# Nanobody design against a bacterial ArsR-type protein

The target was a bacterial protein containing an ArsR-type helix-turn-helix domain, a fold common among DNA-binding regulators.

Target sequence: MRPFKHLPLSEFVLERLFYALSDPVRLEIVRLLAELGEASCGELDGGRAKSTMSHHFRVLRDAGLVQTQTIGTTHMNSLRREDLSNRFPGLLETILSQRE

The binder was a 125-residue nanobody, numbered sequentially along its chain.

Starting sequence: QVQLQESGGGLVQPGGSLRLSCAASGFTDPPKTMGWFRQAPGKEREFVAASLTKHSRTNYADSVKGRFTISTDNAKNTVYLQMNSLNSGDTAVYYCAASEGLHYWAEREEEYDYWGQGTQVTVSS

Here is the predicted structure of the unmutated complex.
């Protein structure tokens, strides 16, 4: 099992973040992680297939929105809130305060 | 076998209150999302309220905000709907629903795996 590679802060770009959030499933994952703090993929899958969820988390990690840590046999996901705040002050909070 | 059993419905005058209960049984793991929907005669079933059972997040339809409160008792696997300031527009069959997944808004019927049989609430002068 390869360790998760997380995007360096210097490589955060706005259009990649917007691409990652342009999907309703990924937006829901981000909202849930903001509410819960951290969660496993299984807690967040909403009944979707593992391969579909793995893709969504990869897109979120590649945009710098999510970090994944292995704790025992479980992959725990959380938002990179401090990094996002440093790179894009106030942006994530503004996005999460909107109701669609 | 999974079962959701609603109770607490009945006849009430305008301005009155009712408390609905929904007892969940037969789940291997407790449901992560619980919700209430309602269906008035001749209308489609509509969202009322939802709660993430182990978290403080709740969501309400605009038509019931400030009047209805959803709450949970995780020890009893029971969800409640406190309905205050009832009016004739609240007359409906109220359904409890449960999902094994987390849903942020939890407003869509498709997000729920299990449904109760419903309890009648009638608001009449």
């Amino acid at each position: 099992m390869r360790p998760f590679k997380h995007l360096p802060l210097s490589e955060f770009v706005l259009e990649r973040l917007f691409y990652a959030l342009s999907d309703p499933v990924r937006l829901e994952i981000v909202r849930l992680l903001a509410e819960l703090g951290e969660a496993s993929c299984g807690e967040l899958d909403g009944g979707r297939a593992k391969s579909t969820m793995s893709h969504h988390f990869r897109v979120l990690r590649d945009a710098g929105l999510v970090q994944t840590q292995t704790i025992g046999t479980t992959h725990m996901n959380s938002l990179r809130r401090e990094d996002l705040s440093n790179r894009f002050p106030g942006l994530l909070e503004t996005i999460l305060s909107q109701r669609e | 076998q999974v079962q959701l059993q609603e109770s607490g419905g009945g006849l009430v005058q305008p301005g009155g209150s009712l408390r609905l209960s929904c007892a969940a049984s037969g789940f291997t793991d407790p449901p992560k999302t619980m919700g209430w929907f309602r269906q008035a005669p001749g209308k489609e079933r509509e969202f009322v309220a939802a709660s993430l059972t182990k978290h403080s997040r709740t969501n309400y339809a605009d038509s019931v905000k400030g009047r209805f409160t959803i709450s949970t008792d995780n020890a009893k696997n029971t969800v409640y709907l406190q309905m205050n300031s009832l009016n004739s527009g609240d007359t409906a069959v109220y359904y409890c629903a449960a999902s094994e997944g987390l849903h942020y808004w939890a407003e869509r019927e498709e997000e729920y795996d299990y449904w109760g049989q419903g309890t009648q609430v009638t608001v009449s002068s």

The site comprised a helical stretch of the target bearing Glu28, Arg31, Leu32, Glu35 and Leu36, together with Glu43, Gly46 and the loop residue Arg99. The starting nanobody met it through CDR2 and CDR3.

All structures and effects of sequence changes were computed rather than measured. Each design made one substitution in the baseline, the best nanobody up to that point.

## 1. Histidine 55 to methionine

Changing histidine 55 to methionine in CDR2 gave a binder predicted to be looser than the baseline. Histidine had rested against target Leu36, and methionine also reached Leu32 and Glu35. Binder Arg57 gained a salt bridge to Glu35, but binder Leu102 left target Glu43 and binder Tyr104 lost its backbone hydrogen bond to target Glu28. The CDR2 gains seemed to come at CDR3's expense.

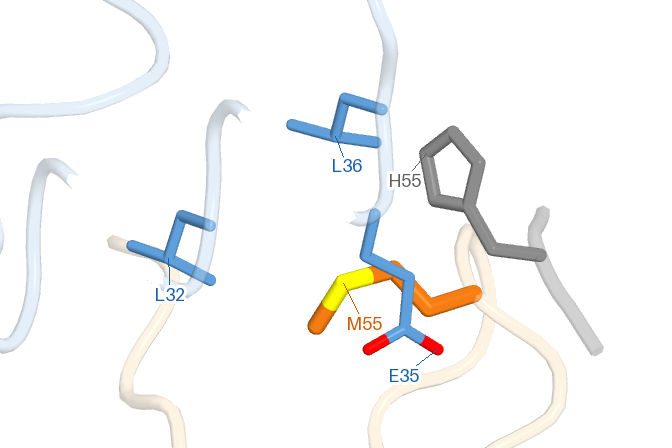
Histidine 55 to methionine beside target Leu32, Glu35 and Leu36, with the old side chain gray, the new one orange and target residues blue. In every panel, a dashed line is a polar contact in that particular model; only those that persist from model to model count as bonds in the text.

## 2. Tryptophan 105 to lysine

With tryptophan 105 changed to lysine in CDR3, predicted affinity fell sharply. The tryptophan had lain against target Arg31 and Arg99, whereas the variant could not be placed reliably. Aromatic rings pair well with arginine, and lysine probably gave up that benefit while bringing like charges together.

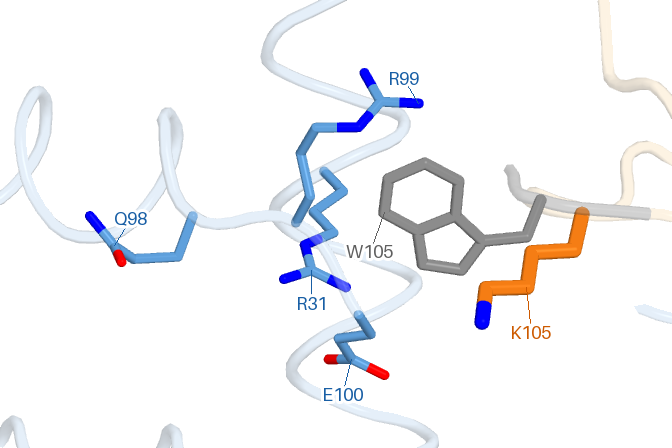
Tryptophan 105 to lysine near target Arg31, Gln98, Arg99 and Glu100.

## 3. Leucine 102 to arginine

Leucine 102 to arginine, also in CDR3, likely made a far poorer binder. Leucine had touched target Leu32 and Glu43, and no dependable binding mode emerged with arginine. Despite the nearby glutamate, a charged group may have been hard to accommodate against the target's leucines.

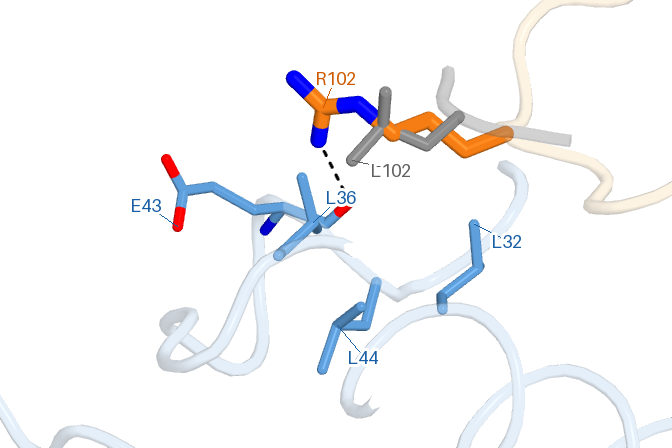
Leucine 102 to arginine near target Leu32, Leu36, Glu43 and Leu44.

## 4. Leucine 102 to tyrosine

The computed effect of leucine 102 to tyrosine was an improvement in binding. Tyrosine kept the contacts with target Leu32 and Glu43 and extended to Leu36, so its broad ring probably covered the hydrophobic patch more fully. This design became the baseline.

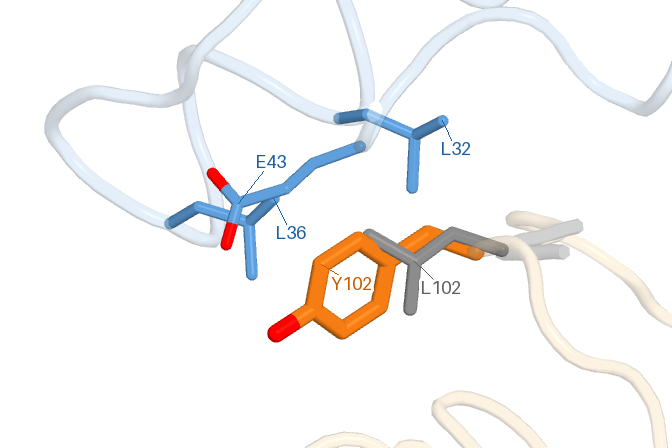
Leucine 102 to tyrosine with target Leu32, Leu36 and Glu43.

## 5. Tyrosine 104 to aspartate

The tyrosine 104 to aspartate variant was predicted to bind much less strongly than the baseline. This CDR3 tyrosine had nestled against target Arg31 and Leu32, with its backbone hydrogen-bonded to Glu28. With aspartate, the arrangement of the complex was uncertain. Losing the ring and adding negative charge near target Glu28 and Glu35 could both have contributed.

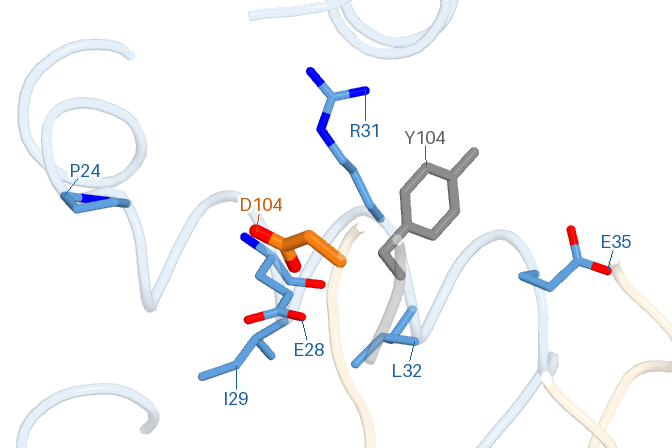
Tyrosine 104 to aspartate, laid onto the earlier design's pose, near target Glu28, Arg31, Leu32 and Glu35.

## 6. Tryptophan 105 to tyrosine

In silico, tryptophan 105 to tyrosine left affinity about the same. In this baseline the tryptophan leaned on target Arg99, and tyrosine did likewise, suggesting that either aromatic ring could serve. The baseline kept Trp105.

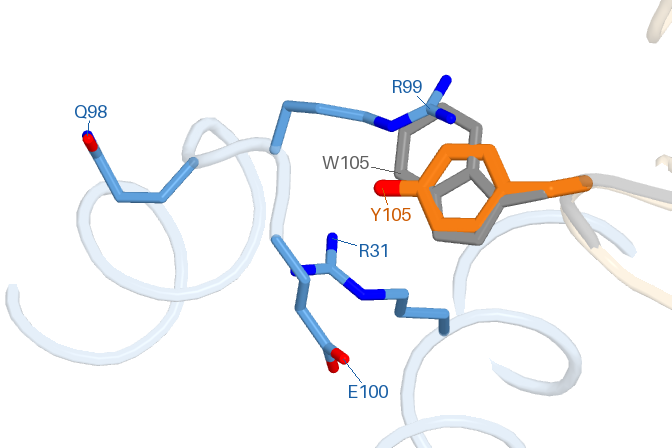
Tryptophan 105 to tyrosine near target Arg31, Gln98, Arg99 and Glu100.

## 7. Arginine 57 to tyrosine

Arginine 57 to tyrosine in CDR2 gave a binder likely to be looser than the baseline. Both side chains lay against target Glu35, so the contacts did not explain the drop. Positive charge near the glutamate may have helped in this particular baseline.

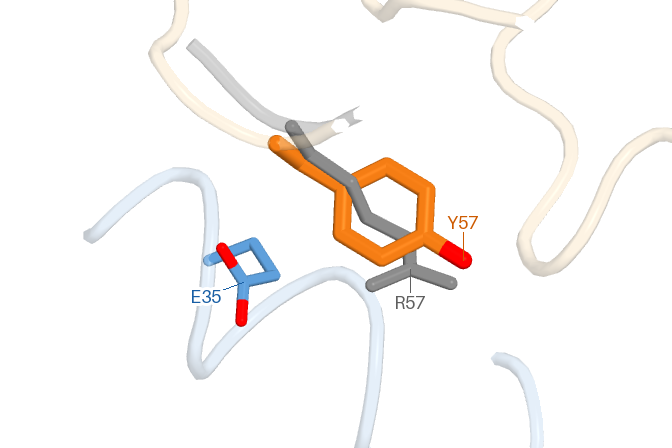
Arginine 57 to tyrosine beside target Glu35.

## 8. Lysine 32 to tyrosine

With lysine 32 changed to tyrosine in CDR1, modelled affinity went down steeply. The binder's lysine had touched target Glu43, and the variant had no well-defined position on the target. A flexible, positive side chain plausibly suited this acidic spot better than a bulky, neutral ring.

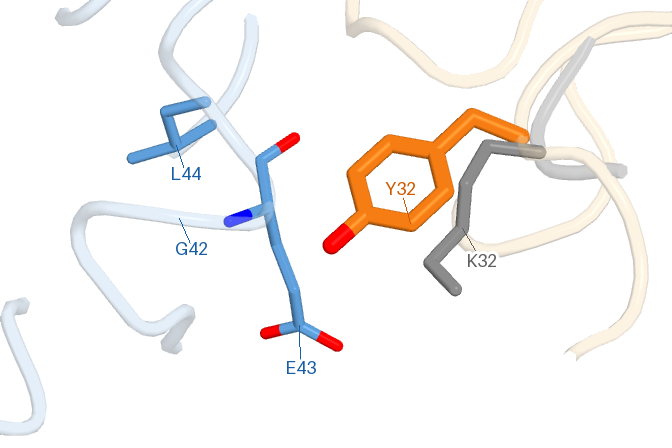
Lysine 32 to tyrosine, laid onto the earlier design's pose, near target Gly42, Glu43 and Leu44.

## 9. Tryptophan 105 to arginine

Tryptophan 105 to arginine likely made a poorer binder than the baseline. The new side chain left target Arg99 and only grazed Glu100. Binder Glu107 lost its salt bridge to Arg99, and binder Tyr104 its backbone hydrogen bond to target Glu28. Together with the lysine and tyrosine results, this suggested that position 105 preferred a ring to a positive charge.

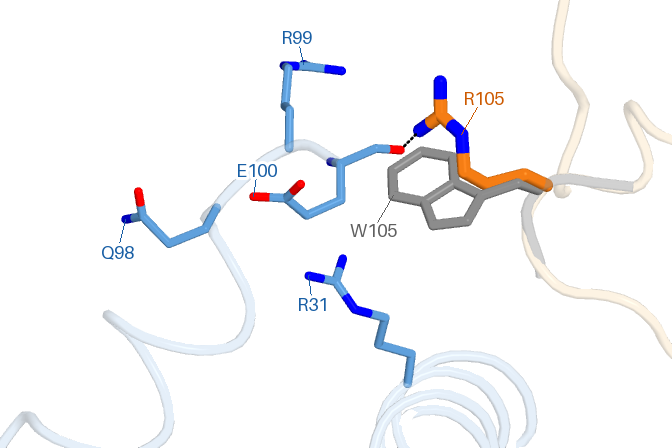
Tryptophan 105 to arginine near target Arg31, Gln98, Arg99 and Glu100.

## 10. Histidine 55 to glycine

For histidine 55 to glycine, the predicted effect on binding was an improvement. Glycine gave up histidine's contact with target Leu36 and merely brushed Glu35, but its neighbours moved in. Binder Lys54 settled against Leu36, and binder Ser56 hydrogen-bonded to Glu35 through both backbone and side chain. Glycine's small size and backbone freedom probably let CDR2 seat itself in a way that histidine and methionine had not. The substitution joined Tyr102 in the baseline.

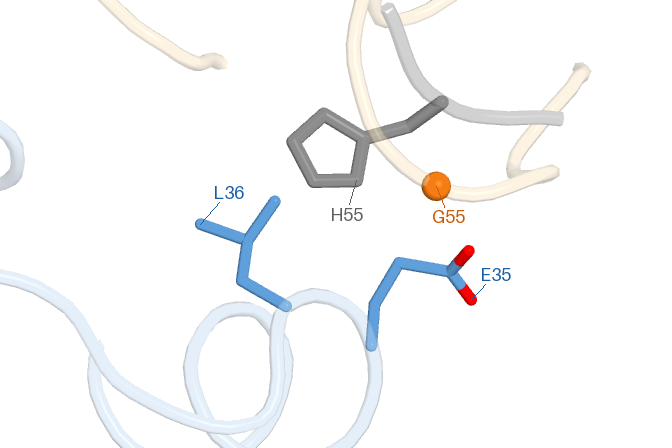
Histidine 55 to glycine beside target Glu35 and Leu36.

## 11. Serine 56 to arginine

The serine 56 to arginine variant was computed to bind about as strongly as the baseline. This CDR2 position kept its backbone hydrogen bond to target Glu35 but lost the side-chain one, while binder Trp105 regained contact with target Arg31. The serine hydroxyl appeared dispensable and the added charge brought no net benefit, so Ser56 stayed.

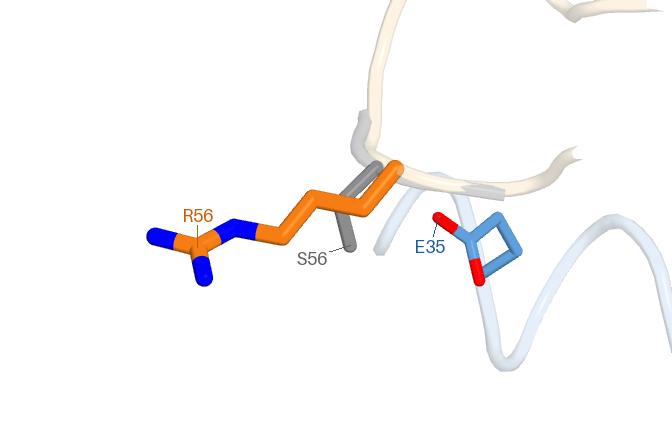
Serine 56 to arginine beside target Glu35.

## 12. Glycine 101 to threonine

In silico, glycine 101 to threonine in CDR3 raised affinity. Glycine had made no consistent contact, whereas threonine fitted against target Glu43 and Gly46. Binder Tyr102 gained a backbone-to-backbone hydrogen bond with Glu43, and binder Leu52 reached target Leu32. The small, branched side chain may have both filled a gap and steadied the loop. It was carried forward with Gly55 and Tyr102.

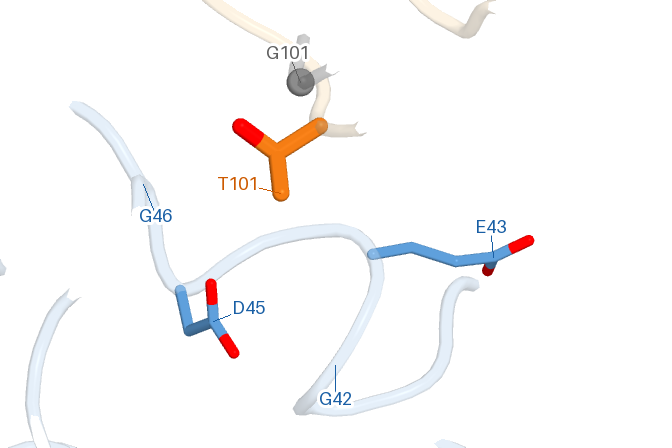
Glycine 101 to threonine near target Gly42, Glu43, Asp45 and Gly46.

## 13. Arginine 57 to tyrosine

On the updated baseline, arginine 57 to tyrosine gave a binder likely on par with it. Tyrosine still lay against target Glu35, but the hydrogen bonds to that glutamate from position 57 and binder Ser56 were lost. Binder Tyr104 gained contact with Glu35, perhaps compensating. The contrast with design 7 suggested that this substitution's cost depended on the surrounding loops. Arg57 was retained.

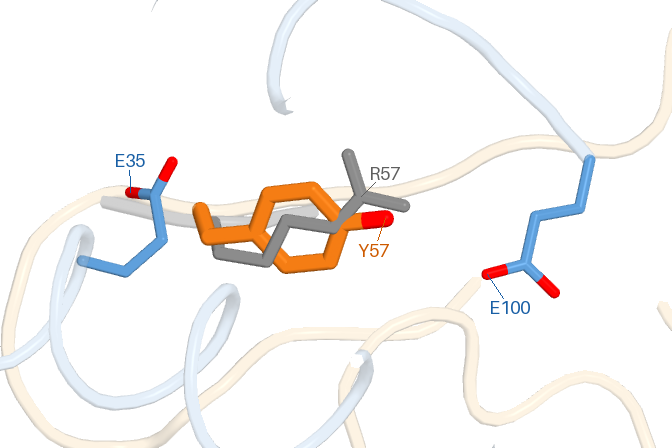
Arginine 57 to tyrosine near target Glu35 and Glu100.

## 14. Tyrosine 102 to isoleucine

With tyrosine 102 changed to isoleucine, expected affinity dropped greatly. Isoleucine touched target Leu32 and Glu43 but lost Leu36 and the backbone hydrogen bond to Glu43. Binder Lys32 and Leu52 lost their contacts, and binder Lys54 traded a hydrogen bond to the backbone of target Glu38 for a salt bridge with Glu43. The ring had apparently supported contacts in all three CDRs.

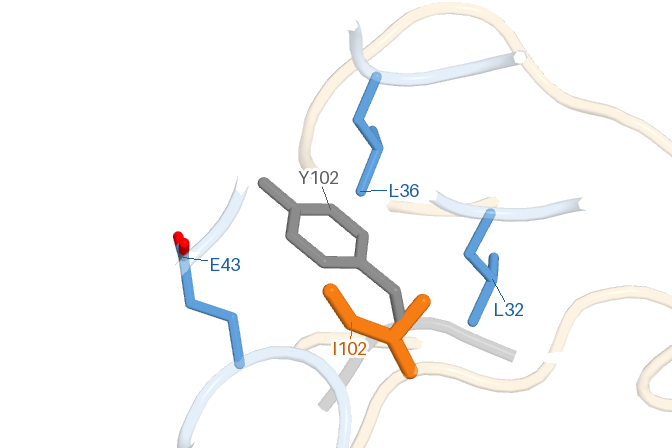
Tyrosine 102 to isoleucine with target Leu32, Leu36 and Glu43.

## 15. Tyrosine 102 to proline

Tyrosine 102 to proline likely made a much poorer binder. Of tyrosine's partners on the target, proline kept only Leu32. Binder Lys32 and Thr101 came away from target Glu43, and binder Lys54 lost its bond to target Glu38. Proline is short, constrains the backbone and has no amide hydrogen to donate, any of which could have disturbed the fit.

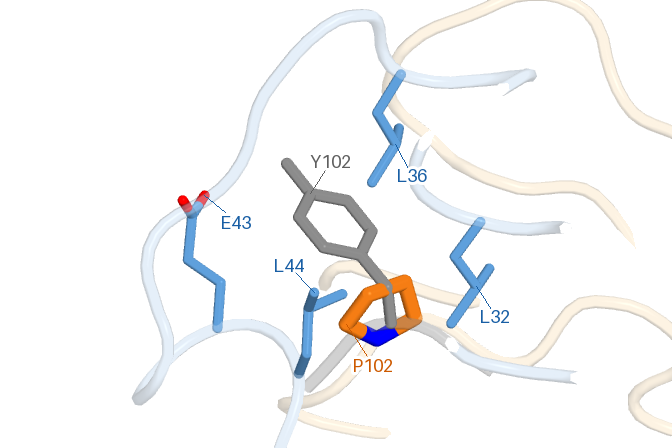
Tyrosine 102 to proline near target Leu32, Leu36, Glu43 and Leu44.

## 16. Leucine 52 to glycine

The modelled effect of leucine 52 to glycine in CDR2 was a large reduction in binding. The binder's leucine had rested on target Leu32, while glycine made no lasting contact. Removing the side chain probably left a hollow at the hydrophobic patch, and may also have loosened the loop.

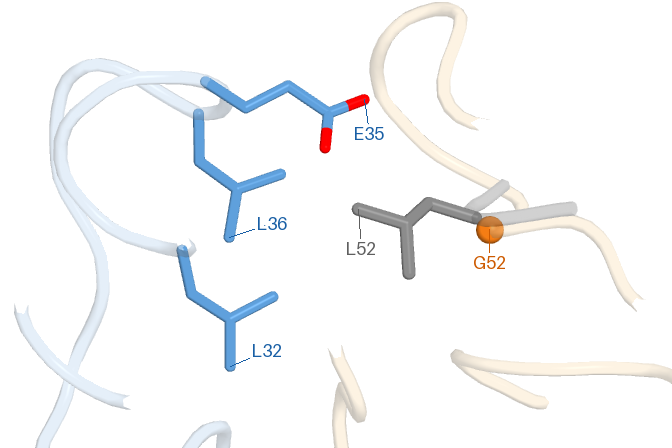
Leucine 52 to glycine near target Leu32, Glu35 and Leu36.

## 17. Tyrosine 102 to leucine

The tyrosine 102 to leucine variant, which restored the starting residue, was predicted to bind less strongly than the baseline. Like isoleucine, leucine touched target Leu32 and Glu43 without reaching Leu36 or keeping the backbone hydrogen bond. Binder Lys32, Leu52 and Lys54 changed contacts in the same way too. The pattern again pointed to tyrosine's reach, although the contacts did not explain why leucine cost less than isoleucine.

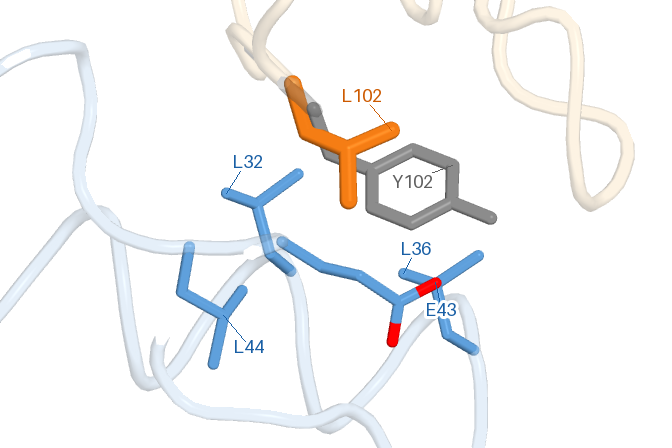
Tyrosine 102 to leucine near target Leu32, Leu36, Glu43 and Leu44.

## 18. Serine 56 to phenylalanine

In silico, serine 56 to phenylalanine did not appreciably alter affinity. As with arginine, the backbone hydrogen bond to target Glu35 survived and the side-chain one disappeared, suggesting that side-chain identity mattered little here. The baseline was unchanged.

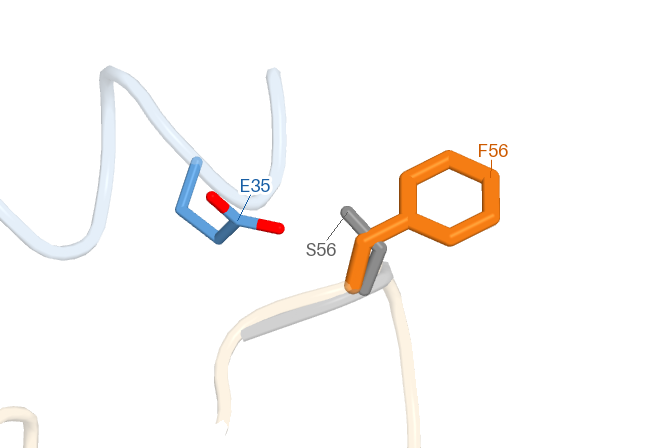
Serine 56 to phenylalanine beside target Glu35.

## The resulting nanobody

Design 12 was the best overall, combining leucine 102 to tyrosine, histidine 55 to glycine and glycine 101 to threonine. It was predicted to bind far better than the starting nanobody, with a confidently modelled interface.

Final sequence: QVQLQESGGGLVQPGGSLRLSCAASGFTDPPKTMGWFRQAPGKEREFVAASLTKGSRTNYADSVKGRFTISTDNAKNTVYLQMNSLNSGDTAVYYCAASETYHYWAEREEEYDYWGQGTQVTVSS

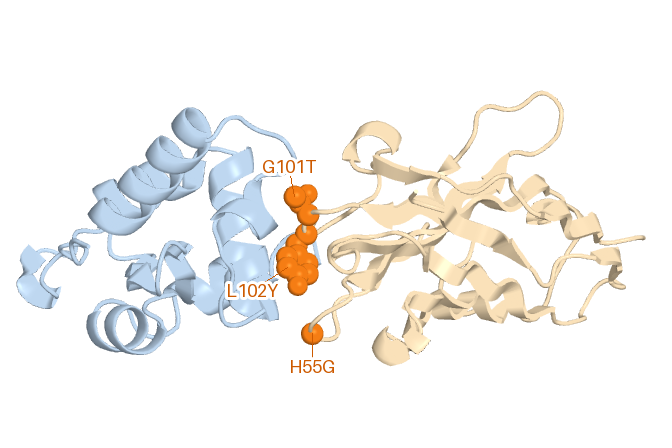
The final complex, with the target pale blue, the binder pale orange and side chains that differ from the start as orange spheres.

## What the predictions favored

The predictions favored hydrophobic and aromatic cover for the target's leucine patch. Binder Tyr102 spanned target Leu32, Leu36 and Glu43, with binder Leu52 and Tyr104 also meeting Leu32. Beside target Arg31 and Arg99, binder position 105 did best with a ring, either tryptophan or tyrosine.

Around target Glu43, they favored lysine at binder position 32 and threonine at 101. Near target Glu35, they favored glycine at binder position 55, which appeared to bring its neighbours into contact. Position 56 accepted very different side chains, while arginine was the safer choice at 57.

The substitutions to avoid in the binder were aliphatic residues or proline in place of Tyr102, positive charge at 102 or 105, aspartate at 104, tyrosine at 32, methionine at 55 and removal of the Leu52 side chain. Although the site was rich in glutamates, none of the added positive charges improved predicted binding.